The target is the bacterial protein ATPase P.

Target sequence: MKTVTIPGWGSIEIKNVVLDLNGTITESGEPIPGILDYLQTLSSKGFKVYILSGDTRGILREKFEHISAVHTVTAETAGAKKAFVESIGPEVTVCIGNGNIDIGMFKISGLSICTIQAEGASANALLHADIVVTHVRQAIDIILDSKKLIATLRR

Starting binder, a 78-residue minibinder: MSRAERVRRLERRLFERAQRIVERADKIPNLRLLRKRIKSAIEDAEEALRSIPGFSREAYMRTMRLLEELRERVRRRS

Every structure here is predicted, and every outcome comes from comparing modelled interfaces, not from an experiment.

What does R24E+K36E do to the starting binder? The mutant ranks worse and cannot be placed reliably on the target. The binder's R24 formed a salt bridge with target E91. Its K36 paired with target D130, lay against K107 and hydrogen-bonded to the backbone of F106 and S109. Both swaps bring a negative charge to an acidic partner, so repulsion is a likely cause, though their shares cannot be separated. The starting design remains the template, the best design so far and the basis for the next mutant.

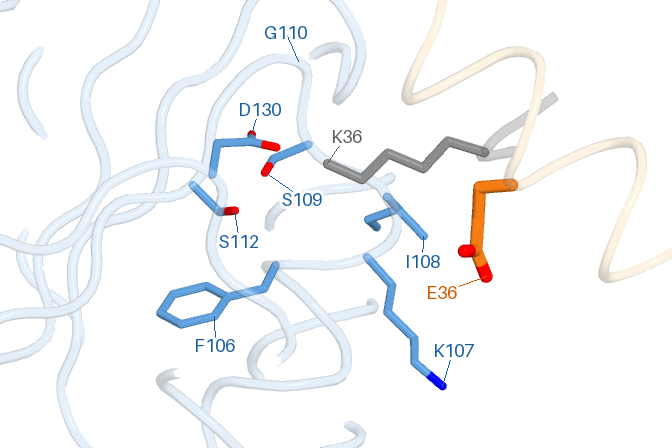
K36E beside target F106, K107, S109 and D130, with the old side chain gray, the new one orange and the target's residues blue. In every panel, a dashed line is a polar contact in that particular model; the text counts only contacts that most of the models share.

How does N30S+K36L compare? It scores far below the template, with no dependable binding position. N30, in a binder loop, rested on target G10 and S11 and hydrogen-bonded to the S11 backbone. Serine may be too short for that, while leucine at 36 can supply neither lysine's charge nor its hydrogen bonds. Either loss could be responsible.

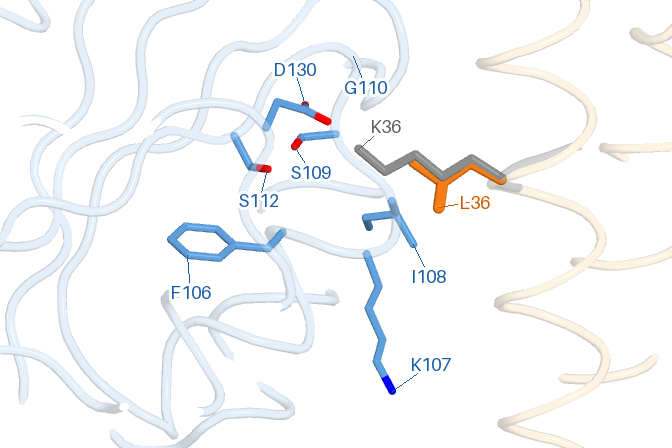
K36L, laid onto the earlier design's pose, near target F106, S109 and D130.

And N30H on its own? This ranks worse, and the model again cannot settle on a placement. Histidine can form hydrogen bonds, but its ring may fit poorly where the smaller asparagine met the target's G10–S11 strand edge.

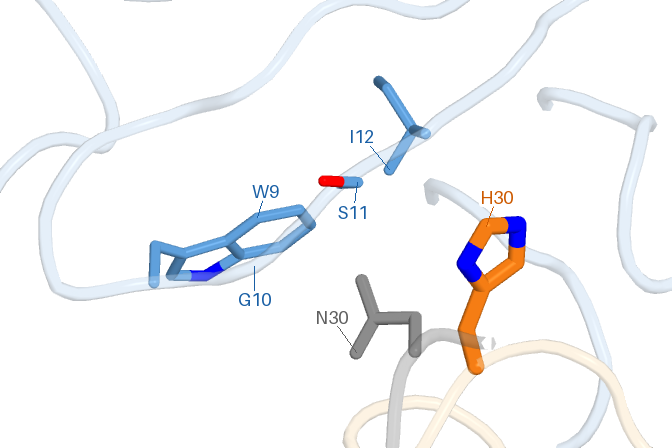
N30H beside target W9, G10, S11 and I12.

What follows from R13Y, in the binder's first helix? The modelled interaction gets stronger. R13 had no consistent contact with the target, and tyrosine only grazes target E86, so the contacts explain little of the gain. This mutant becomes the template.

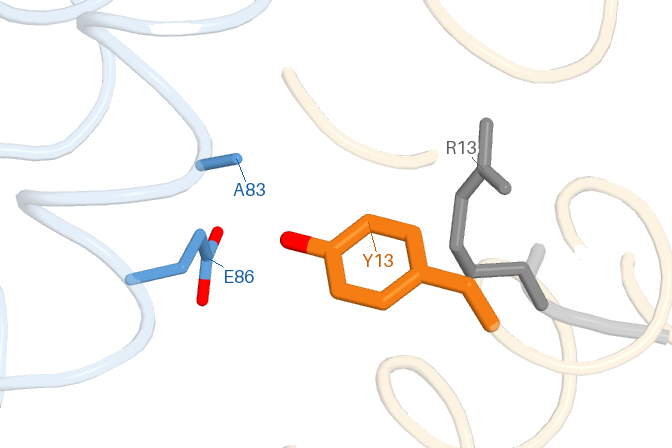
R13Y with target A83 and E86.

Where does L33I+L49I, in the second helix, rank? It ranks better, and both swaps are carried forward. L33 lay against target G110; isoleucine keeps that contact and also meets E91, as the binder's I28 and R37 now do. Position 49 has no lasting target contact before or after. A closer fit around E91 is a plausible reason, but this comparison cannot credit either swap alone.

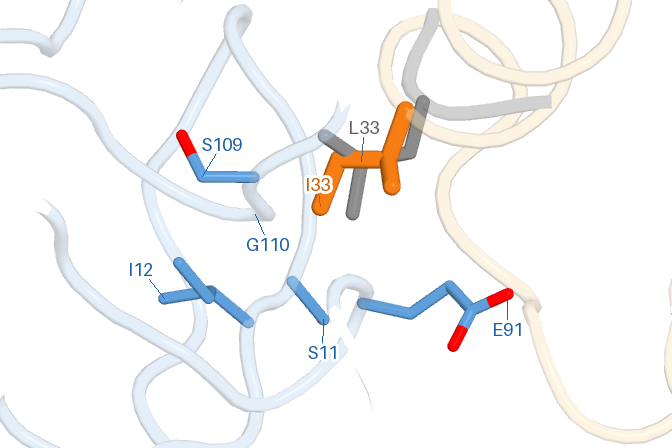
L33I among target S11, I12, E91, S109 and G110.

What happens with K36F? The mutant falls far below the template and has no trustworthy docked position. An aromatic ring cannot pair with target D130 or donate hydrogen bonds to the F106 and S109 backbone. With only one swap involved, this points to lysine's charged tip as an important anchor.

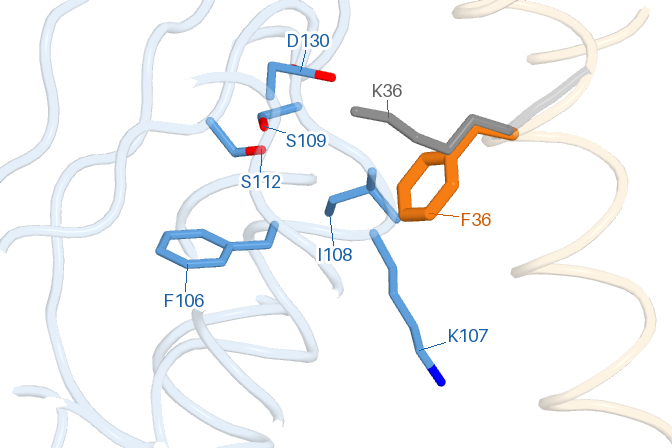
K36F, laid onto the earlier design's pose, near target F106, K107, S109 and D130.

What if I33L restores the original leucine while I49 stays? It ranks far worse. Leucine still touches target E91 and G110, and the binder's K36 gains contact with I108, but R37 no longer lies against E91. Such modest changes hardly account for the size of the drop. Still, the comparison isolates position 33 and suggests that isoleucine's particular shape matters.

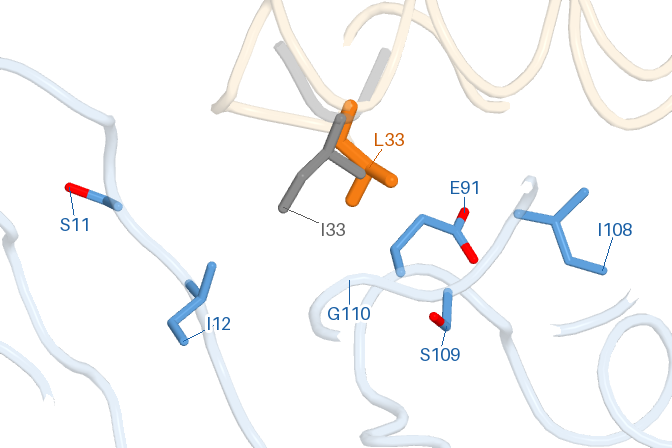
I33L with target E91, I108 and G110.

How does R32M fare? The modelled interaction gets weaker. Like the arginine, methionine rests on target W9, and it adds contact with R155, while the binder's R37 loses its packing against E91. Arginine's flat, charged end may suit the tryptophan ring better than a nonpolar chain does.

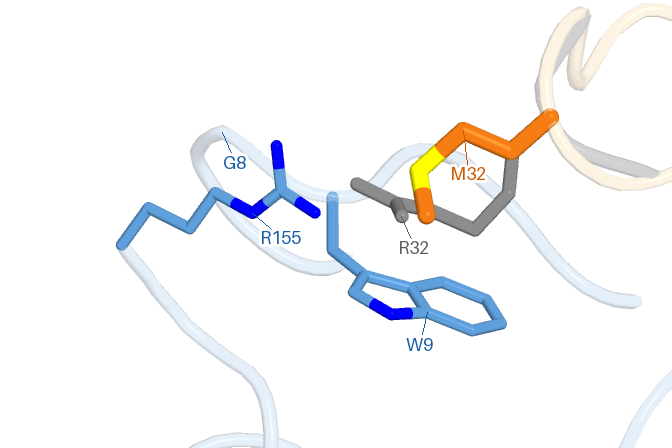
R32M near target G8, W9 and R155.

What is the effect of R37H+E43D? The pair scores far below the template, and its placement is uncertain. The binder's R37 bridged target E86 and E91 while lying along P90 and I108, and E43 paired with target K107. Histidine is shorter and mostly uncharged, and aspartate has less reach than glutamate. Either could break up the charge pairing.

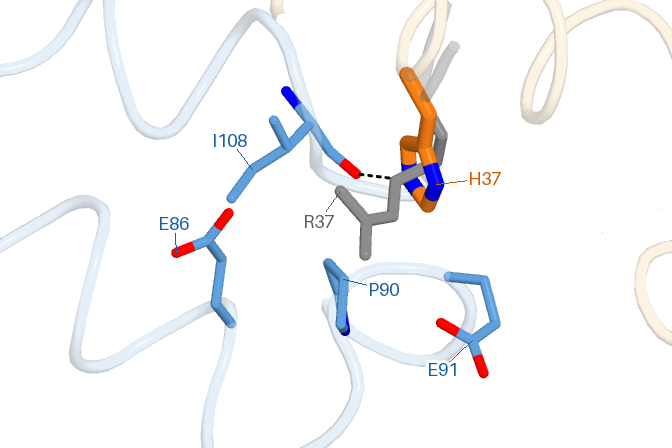
R37H beside target E86, P90, E91 and I108.

How does I33T compare with the template? It ranks far worse. Threonine keeps the contact with target E91 but loses G110, and a new contact between binder P29 and target S11 does not compensate. Threonine branches near the backbone as isoleucine does, but is smaller and polar. Taken with the leucine result, this suggests the site needs both branching and nonpolar bulk.

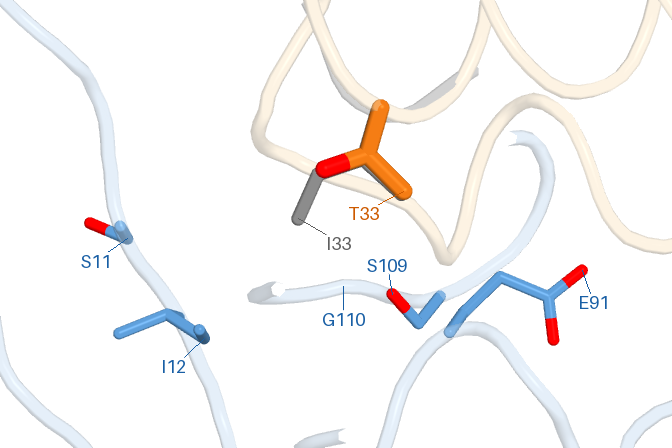
I33T with target S11, E91 and G110.

What does R32L bring? It scores below the template. Leucine stays against target W9, and the binder's I33 now touches that ring too, so no lost contact explains the result. As with methionine, nonpolar contact alone seems a poor substitute for arginine.

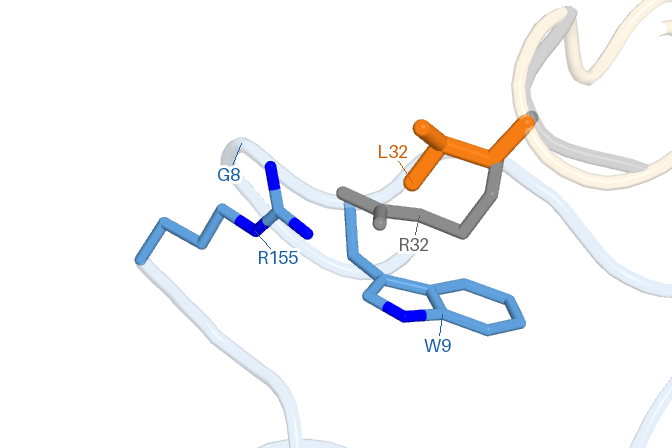
R32L near target G8, W9 and R155.

And D44F, further along the same helix? The modelled interaction gets much weaker, and no reliable arrangement of the complex emerges. The binder's D44 formed a salt bridge with target K82. Phenylalanine removes the charge and adds a bulky ring, probably leaving that lysine short of a partner.

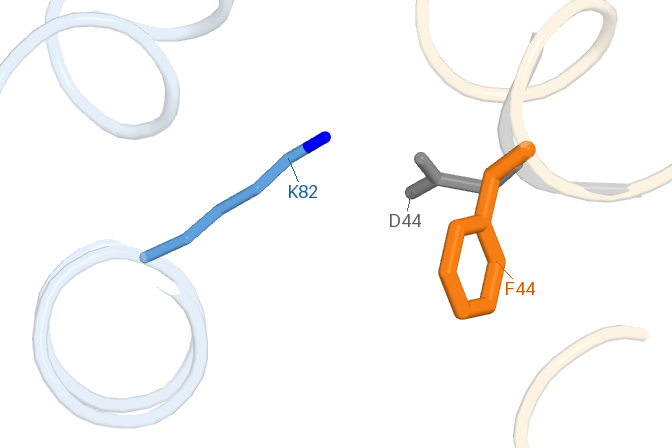
D44F, laid onto the earlier design's pose, beside target K82.

Back in the first helix, what does R17V do? It ranks far better and becomes the template. R17 paired with target E86 but also sat close to the positive K82. Valine keeps the packing against E86 without that like-charge encounter, and the binder's R20 takes over the salt bridge. The gain probably comes from relieving repulsion while E86 keeps a partner.

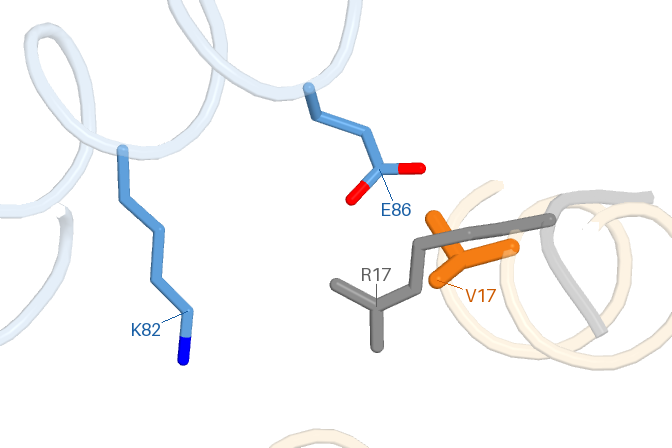
R17V with target K82 and E86.

Where does R32N+D44E land? It lands below the template. In this template, R32 hydrogen-bonds to the backbone of target W9 and lies against that residue, close to the like-charged R155. Asparagine keeps the hydrogen bond and sheds the charge, but gives up the packing. Glutamate at 44 preserves the salt bridge with target K82. The lost W9 packing is a reasonable suspect, although the longer acid could also contribute.

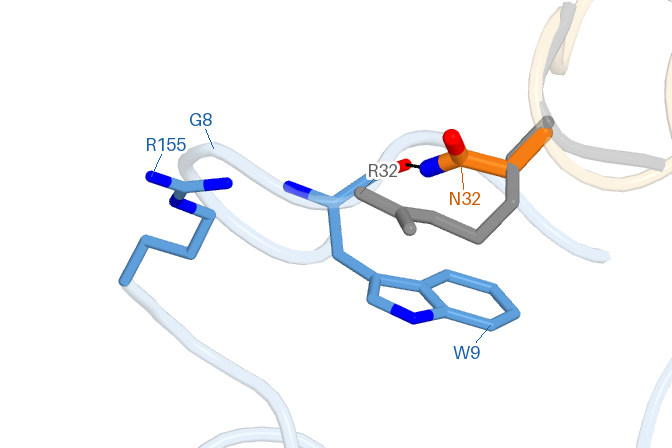
R32N near target G8, W9 and R155.

What comes of R20W? The mutant scores far below the template. Tryptophan gives up the salt bridge with target E86 and settles against P90 and E91, while the binder's R24 loses its own bridge to E91. The new packing apparently cannot make up for the lost charge pairs.

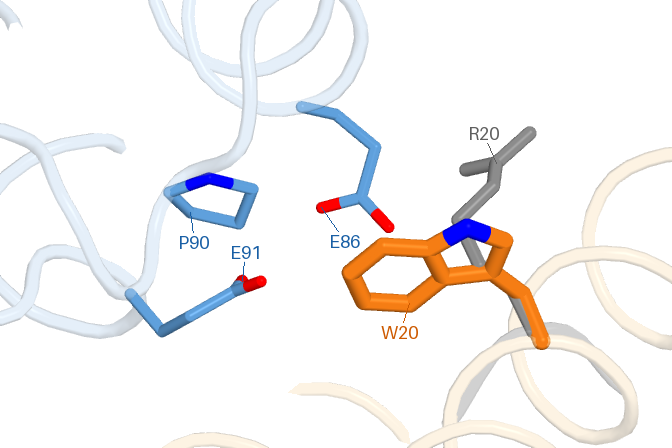
R20W with target E86, P90 and E91.

How does R24M turn out? It ranks far worse. Methionine touches target E91 but cannot form arginine's salt bridge. Elsewhere, the binder's R32 gains a hydrogen bond to the G110 backbone and is no longer close to R155, yet these changes do not rescue the mutant. Like R24E in its double mutant, this fits a need for positive charge opposite E91.

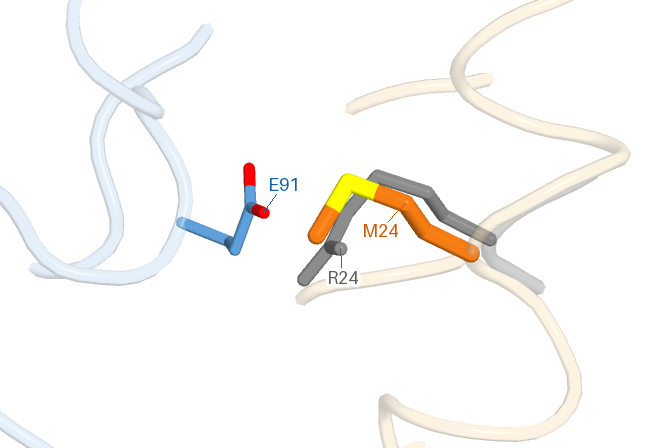
R24M beside target E91.

The best design overall carries R13Y+R17V+L33I+L49I. It ranks far better than the starting binder, and its interface is predicted with confidence.

Final sequence: MSRAERVRRLERYLFEVAQRIVERADKIPNLRILRKRIKSAIEDAEEAIRSIPGFSREAYMRTMRLLEELRERVRRRS

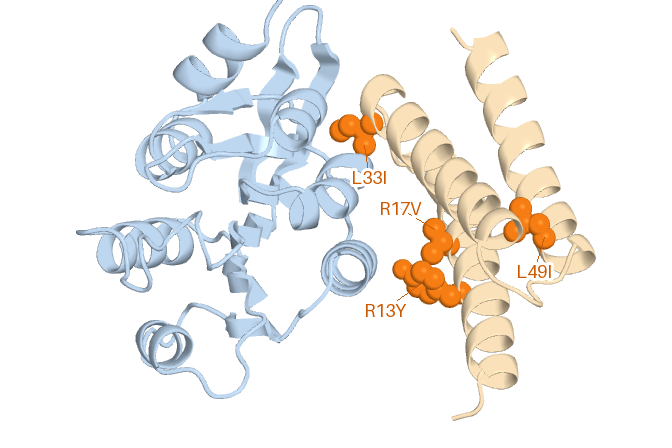
The final complex, with the target pale blue, the binder pale orange and the side chains that differ from the start as orange spheres.

Against this target, the predictions favor long, positive side chains facing its acidic residues: binder R20 and R24 opposite E86 and E91, R37 bridging both, and K36 reaching D130 and the F106 and S109 backbone. The target's K82 and K107 are met by binder acids D44 and E43, though position 43 was never changed alone. Near K82, a small neutral valine at binder position 17 is preferred to arginine.

The predictions also favor close fit: isoleucine at binder position 33 against target E91 and G110, asparagine at 30 along the S11 backbone, and arginine at 32 against W9. Tyrosine at 13 helps for reasons the contacts leave unclear, and I49 has no demonstrated role of its own. The main things to avoid are nonpolar or aromatic replacements for the charge pairs at 20, 24, 36 and 44, acids opposite the target's acids, and the assumption that a similar side chain will do at 33.